# Recognition of an ACT domain-containing protein by an antibody Fv

The surface this antibody covers, on an ACT domain-containing protein from Actinomycetes, combines strands and loops. The strands present an arginine, small alanines and a tyrosine. One loop carries serine, arginine and threonine, and another is rich in acidic residues.

Target sequence: MPPPRVMILADASRTATVIEVRAHDRPGLLWRVGQALGSCGLQVRAAQVDTLGAEAVDVFYVVDEEGLPLEDPAALAAVREEVLAALR

Starting Fv: VH: EVQLVQSGAEVKKPGESLKISCKGSGYDLTSYFISWVRQMPGKGLEWMGFIHLKRGKTNYAPSFQGQVTISADKSISTAYLQWSSLKASDTAMYYCARSDGKKKHYGFDSWGQGTLVTVSS VL: DIQMTQSPSSLSASVGDRVTITCRASQSVINMLAWYQQKPGKAPKLLIYAASNLQSGVPSRFSGSGSGTDFTLTISSLQPEDFATYYCQQDLSLPLTFGQGTKVEIK

Computed backbone of the complex, before any changes:
Amino acid sequence: MPPPRVMILADASRTATVIEVRAHDRPGLLWRVGQALGSCGLQVRAAQVDTLGAEAVDVFYVVDEEGLPLEDPAALAAVREEVLAALR
Amino acid sequence: EVQLVQSGAEVKKPGESLKISCKGSGYDLTSYFISWVRQMPGKGLEWMGFIHLKRGKTNYAPSFQGQVTISADKSISTAYLQWSSLKASDTAMYYCARSDGKKKHYGFDSWGQGTLVTVSS
Amino acid sequence: DIQMTQSPSSLSASVGDRVTITCRASQSVINMLAWYQQKPGKAPKLLIYAASNLQSGVPSRFSGSGSGTDFTLTISSLQPEDFATYYCQQDLSLPLTFGQGTKVEIK
């Protein structure tokens, strides 16, 4: 089983930051990711939830408190690490 | 209750400039986008673009990029749609509409009454 | 761009009829779809947001369903004030795009 992966999908949306999560599908996965995103001050606009075998493949469209995507690379890196930590 | 009030109807000639306005009211404008929507006579709705009132960030539909300017004065909660040189094909009803960018949906939950722009030679 | 195609373009119905309007997106919009009602000479009015949620103040005879690419607006029992043009709109990606509209007329 590959380790969990979190990718920021650049250019996937001009209205949101798009985050792809691939991890072992398990109970509470969406809640854990949602909590990590919330701790970063982000709100989920939409989530496409899917599976590929035993792996969850979830795509989150998130915005900051003002309804805009994150563009700062340091902020994006922090979000990625927070979500990865929630998956471990 | 959010209300959007637009400036009055305009009758113009080709080549003239025009700036129409959309004034909003409400408690929290920090996450609001104001969109402009065109409806040509007898036709459907076309999204032209929007502006984030607080941050000033704009985005245009490709067919309107370079054809109009969307701007705002956040101190008076007002968005604007502006042409530098009107064409007869700009004759239409123009609506402003609000969405809240931090909600789970971006439906236009408040609309102005519309501004009819007539451009004739 | 995501193209939105409504069906039918127009329909005739009687008061009390169940009316169904469909909207198809050229690619998935997840659940980011709104429905609007527009009467002649008036601004559009939001009916349904996020595919299935009823906007405050909208009568419960209106409902929305669907996800991905296929969506439906249903009026369970058509009333005299429901004769109007209805538009769907995706709000997942820019440019925001509307369907071409469905005119509901009295039979």

Binder residues are marked HC for the heavy chain or LC for the light chain, and are numbered sequentially along each; residues without a chain label belong to the target. All structures and changes in binding described here come from computation, not experiment.

At the start, HC His52, Lys54, Arg55 and Lys57 face the target's acidic loop, from Asp64 to Glu71. CDR-H3 and CDR-L1 lie against the strand from Arg45 to Gln48, while CDR-L3 reaches Tyr61, Arg14 and Thr15. Each design is made from the current lead, the best so far, and compared with it.

## The strands around Arg45 and Tyr61

Tryptophan in place of LC Met32 is predicted to impair binding severely. The methionine, in CDR-L1, rests against Ala46, whereas the tryptophan design cannot be placed on the target with confidence. A rigid double ring may be too large for a space that accommodates a flexible chain, though no reliable structure confirms this. Methionine stays.

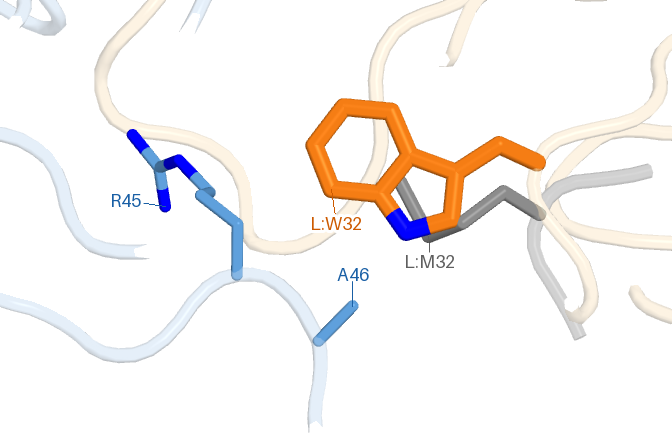
Tryptophan in place of LC Met32 near Arg45 and Ala46, with the old side chain gray, the new one orange and target residues blue. Dashes in these pictures mark polar contacts in a single prediction; a bond that most other predictions lack is treated as absent in the text.

The design carrying isoleucine in place of LC Leu92 underperforms the current lead in predicted binding. Leucine lies against the ring of Tyr61, and isoleucine moves the side-chain branch closer to the backbone. The modelled complex is too uncertain to show what becomes of that contact, and the swap is dropped.

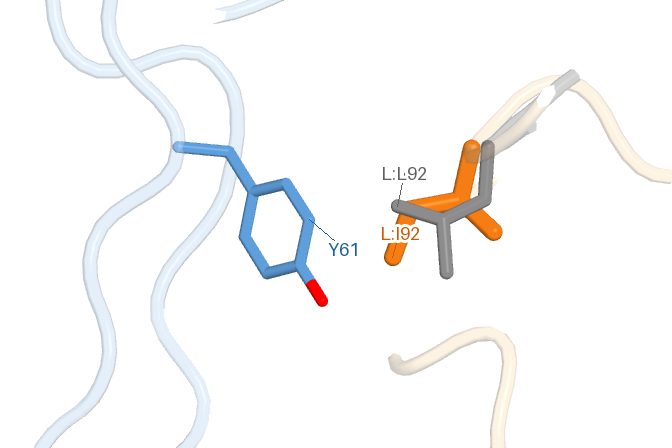
Isoleucine in place of LC Leu92, beside the target's Tyr61.

Should phenylalanine be put in place of HC Tyr106, recognition is expected to continue much as before. This CDR-H3 tyrosine both leans on Arg45 and forms a hydrogen bond with it. Phenylalanine keeps the packing without the bond, which suggests that the hydroxyl adds little. The starting design remains the lead.

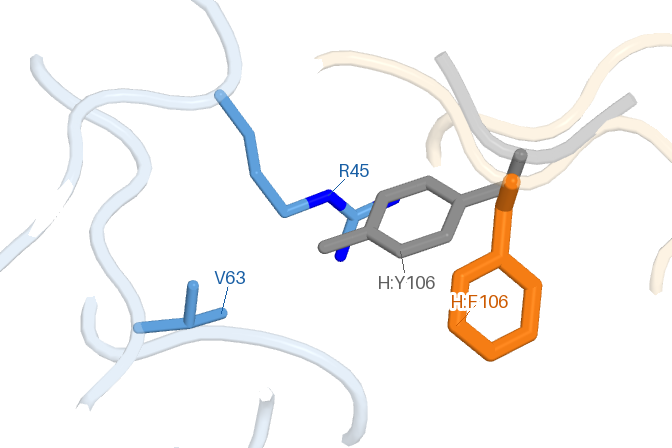
Phenylalanine in place of HC Tyr106, with the target's Arg45 and Val63.

## The loop at Arg14 and Thr15

With serine in place of LC Leu94, the result is a far tighter predicted binder than the current lead. Leucine presses against Arg14 and Thr15 and bonds to Arg14 through its backbone. Serine gives up the Thr15 packing but stays against Arg14 and forms a side-chain hydrogen bond with it. Elsewhere, HC Arg55 gains packing against Glu66, and LC Ile30 against Ala46. A small polar residue may let the whole Fv settle more comfortably beside this polar loop. The swap is carried forward.

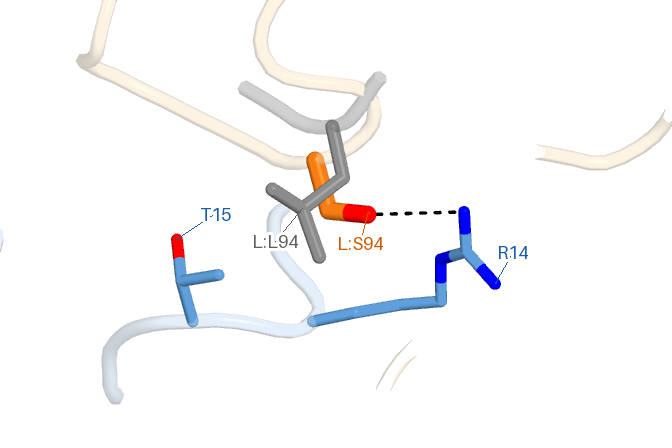
Serine in place of LC Leu94, beside the target's Arg14 and Thr15.

## The strand beneath CDR-L1 and CDR-H3

Serine in place of LC Ile30 appears, in the model, to impair binding. Isoleucine spans Ala46, Ala47, Gln48 and Tyr61, while serine only grazes the first three. A new hydrogen bond from the backbone of LC Ser28 to Gln48 apparently cannot repay the loss of nonpolar cover. Isoleucine is retained.

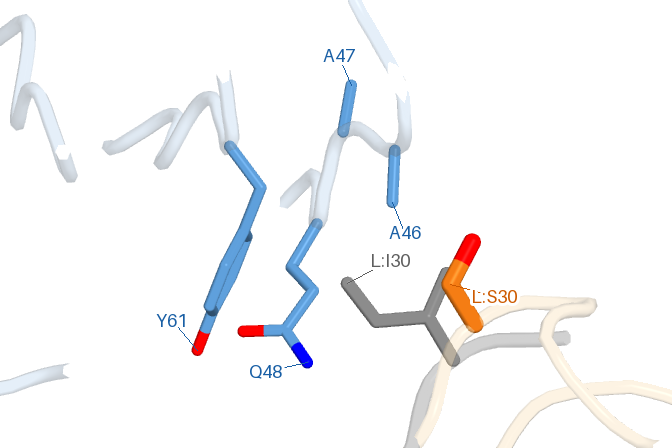
Serine in place of LC Ile30, with the target's Ala46, Ala47, Gln48 and Tyr61.

A binder carrying leucine in place of LC Met32 roughly matches the current lead in computed binding. Both side chains sit against Arg45 and Ala46, so a nonpolar residue of similar size seems to serve equally well. A salt bridge also forms between LC Asp91 and Arg45, without evident net benefit. The lead keeps methionine.

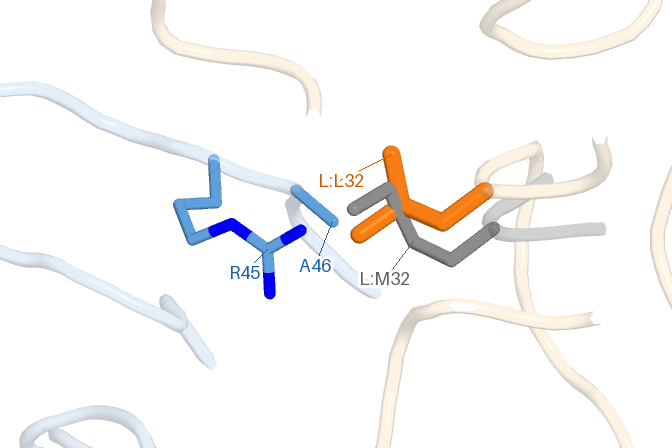
Leucine in place of LC Met32, beside the target's Arg45 and Ala46.

If leucine is put in place of HC Tyr106, recognition is predicted to improve. In the current lead the tyrosine only packs against Arg45, and leucine does the same, while the backbone of LC Asp91 loses its hydrogen bond to that arginine. These contacts do not explain the gain. Together with the phenylalanine result, it suggests that the position needs neither a hydroxyl nor a ring. HC Leu106 joins LC Ser94 in the lead.

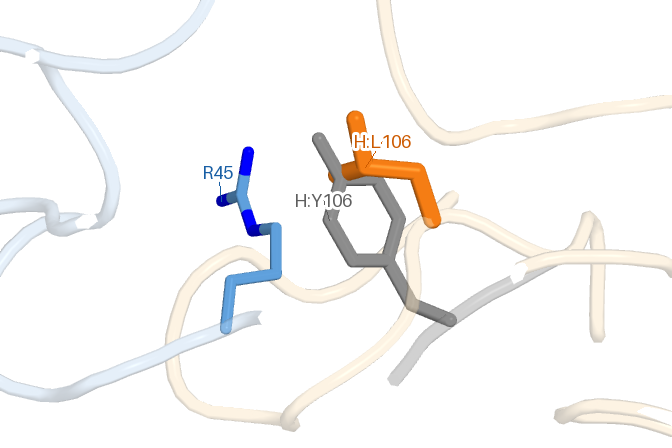
Leucine in place of HC Tyr106, beside the target's Arg45.

## Where both chains meet Arg14

Leucine in place of HC Asn59 is evaluated together with aspartate in place of LC Ser93, and the pair gives a tighter predicted binder than the current lead. The leucine keeps asparagine's packing against Arg14 but loses its hydrogen bond, and the backbone of HC Tyr60 also lets go of Arg14. LC Ser93 only brushes Ser13 and Thr15, whereas aspartate lies against Ser13 and hydrogen-bonds to it and to the backbone of Arg14.

A carboxylate is a natural acceptor for hydroxyl and backbone amide groups, and leucine suits the aliphatic stem of arginine. Either swap could therefore account for the gain, and both are kept.

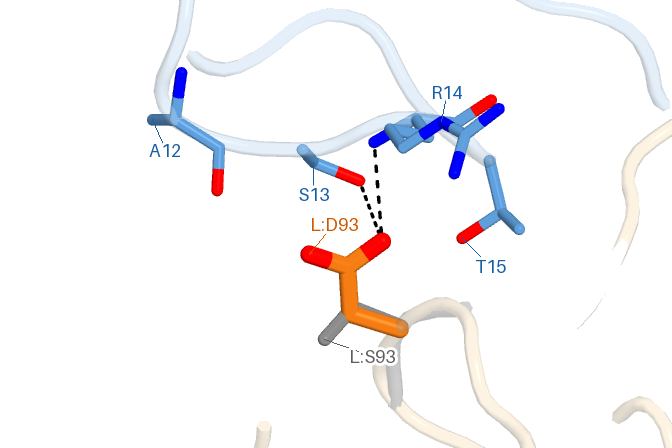
Aspartate in place of LC Ser93, with the target's loop from Ala12 to Thr15.

## Tyr61 and the edge of CDR-H3

Valine in place of LC Ile30 appears to have little effect on modelled binding. Shorter by one carbon, it still covers Ala46 and Gln48 but no longer packs against Ala47 or Tyr61. Set beside the serine result, this implies that partial nonpolar cover of the patch is enough. The lead is unchanged.

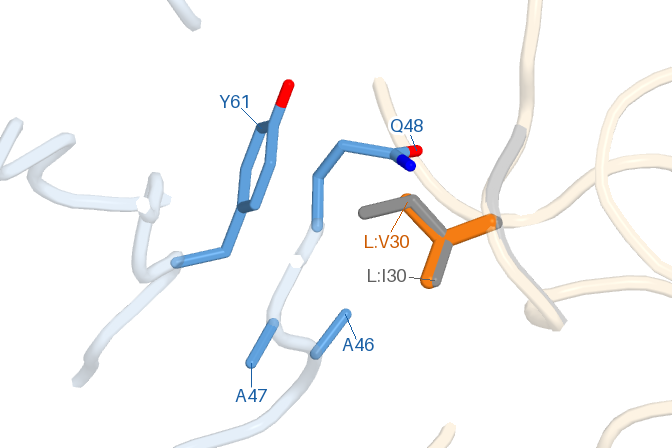
Valine in place of LC Ile30, with the target's Ala46, Ala47, Gln48 and Tyr61.

Isoleucine in place of LC Leu92, now made in the altered Fv, gives a design about level with the current lead in predicted binding. Either residue rests on Tyr61 and makes a hydrogen bond from its backbone to Thr15. The same swap is unfavorable in the starting design, so its effect seems to depend on context, perhaps on the changed neighbors at LC 93 and 94. Leucine stays.

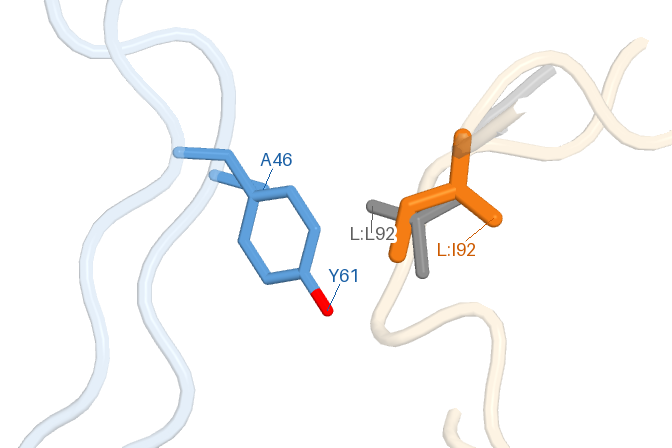
Isoleucine in place of LC Leu92, with the target's Ala46 and Tyr61.

Should glutamine be put in place of HC Gly101 and asparagine in place of LC Leu92, recognition is expected to deteriorate sharply. The glycine, in CDR-H3, skims Gln43, Arg45, Glu66 and Gly67, and glutamine comes to rest against Gly67. Asparagine preserves the backbone bond to Thr15 but loses leucine's packing on Tyr61. The cost may come from uncovering that ring, from adding bulk where glycine gives room and flexibility, or from both. Neither swap is kept.

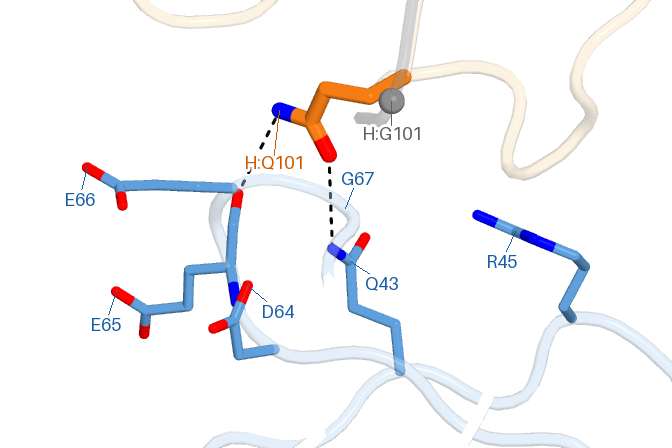
Glutamine in place of HC Gly101, with the target's Gln43, Arg45 and Asp64 to Gly67.

## The acidic loop at Glu66

With histidine in place of HC Ser31, the binder is computed to be about as tight as the current lead. This CDR-H1 position touches Glu66 with either side chain, and the larger ring finds no additional partner, which may be why little changes. Serine is retained.

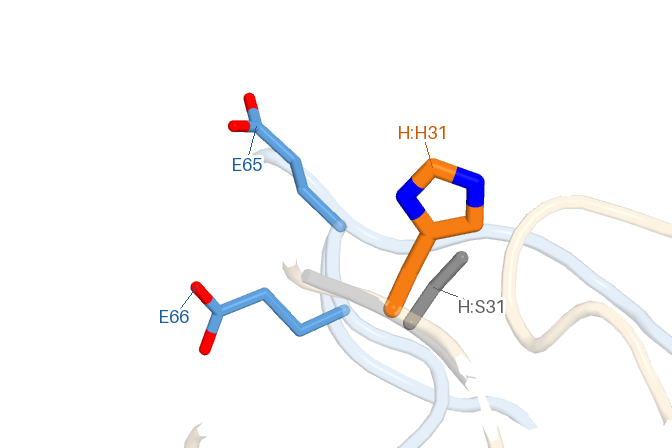
Histidine in place of HC Ser31, beside the target's Glu65 and Glu66.

Histidine in place of HC Lys54 is predicted to leave binding essentially unaffected. Lysine lies against Glu66 and forms a salt bridge with it. Histidine keeps the packing and offers a hydrogen bond instead, while HC His52 gains packing against the same glutamate. The new contacts plausibly offset the lost ion pair. The lead keeps lysine.

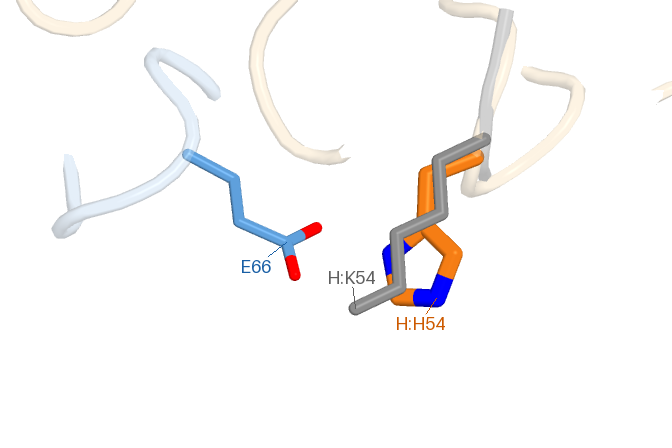
Histidine in place of HC Lys54, beside the target's Glu66.

## CDR-L3 and the heavy-chain margins

The design carrying alanine in place of LC Asp93 and leucine in place of LC Ser94 falls far below the current lead in predicted binding. Alanine makes no lasting contact, so the hydrogen bonds to Ser13 and the Arg14 backbone disappear. Serine, which in this lead only lightly touches Arg14 and Thr15, gives way to a leucine that presses on both. HC Lys57 also loses its packing against Leu68.

The earlier gain from removing this leucine makes its return a likely contributor, although this design cannot separate the swaps. Both are discarded.

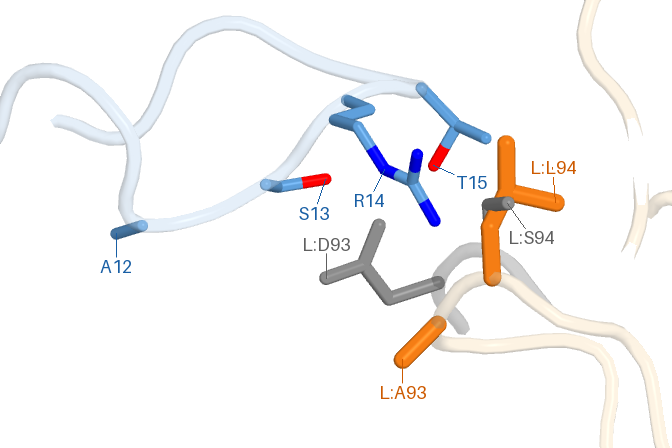
Alanine in place of LC Asp93 and leucine in place of LC Ser94, with the target's Ala12 to Thr15.

If threonine is put in place of HC Ser31 and arginine in place of HC Lys104, recognition is expected to remain about the same. Threonine meets Glu66 as serine does. The lysine scarcely reaches Val44 and Arg45, whereas arginine donates a hydrogen bond to the Val44 backbone. That bond may do little more than replace one to water. Neither swap is adopted.

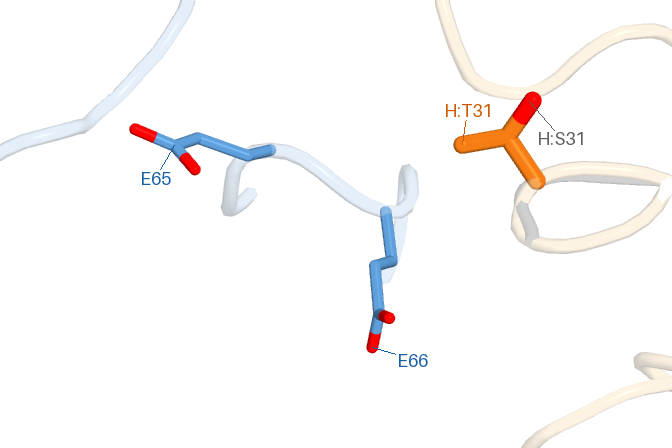
Threonine in place of HC Ser31, beside the target's Glu65 and Glu66.

Leucine in place of LC Asp93 yields a binder modelled as roughly as tight as the current lead. It stays against Ser13 but forfeits aspartate's hydrogen bonds to the loop. Those bonds thus seem dispensable when another side chain supplies packing. This points to LC Leu94, or to alanine's lack of contact, as the likelier cause of the loss with that earlier pair. Aspartate stays.

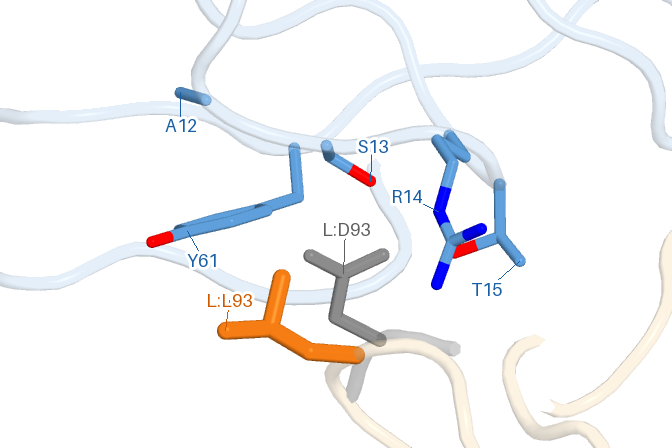
Leucine in place of LC Asp93, with the target's Ala12 to Thr15 and Tyr61.

## The interface as a whole

The best design carries leucine in place of both HC Asn59 and HC Tyr106, aspartate in place of LC Ser93, and serine in place of LC Leu94. It is predicted to bind far better than the starting Fv, and its interface is modelled with confidence.

Final Fv: VH: EVQLVQSGAEVKKPGESLKISCKGSGYDLTSYFISWVRQMPGKGLEWMGFIHLKRGKTLYAPSFQGQVTISADKSISTAYLQWSSLKASDTAMYYCARSDGKKKHLGFDSWGQGTLVTVSS VL: DIQMTQSPSSLSASVGDRVTITCRASQSVINMLAWYQQKPGKAPKLLIYAASNLQSGVPSRFSGSGSGTDFTLTISSLQPEDFATYYCQQDLDSPLTFGQGTKVEIK

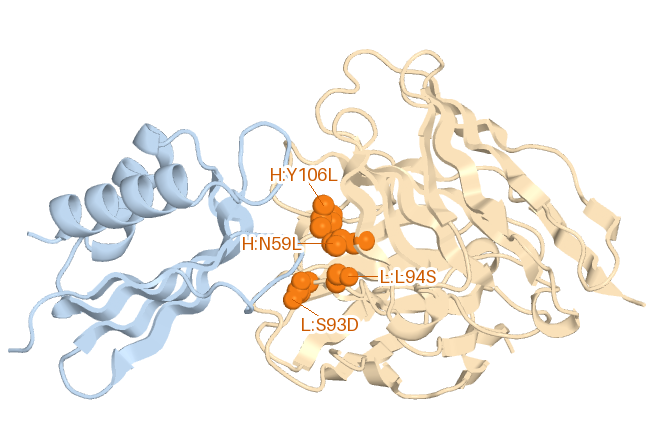
The final complex, with the target pale blue, the binder pale orange and side chains that differ from the start as orange spheres.

Over the target's strands, the predictions favor medium-sized nonpolar side chains: isoleucine or valine at LC 30, methionine or leucine at LC 32, and leucine at HC 106 against Arg45. Leucine at LC 92 covers Tyr61, with isoleucine an equal only in the later context.

At the loop from Ser13 to Thr15, the clearest preference is for serine over leucine at LC 94. HC Leu59 and LC Asp93 are favored as a pair, although leucine at LC 93 serves about as well against Ser13.

The acidic loop is met by salt bridges from HC Lys54, Arg55 and Lys57, with HC Phe33 and His52 against Leu68. Of these, only HC 54 is varied, and it accepts a hydrogen-bonding histidine. Nearby HC 31 tolerates histidine or threonine.

The predictions argue against tryptophan at LC 32, serine at LC 30, leucine at LC 94, and the combination of glutamine at HC 101 with asparagine at LC 92. Overall, they favor side chains of fitting size and nonpolar cover of the strands more consistently than added hydrogen bonds or salt bridges.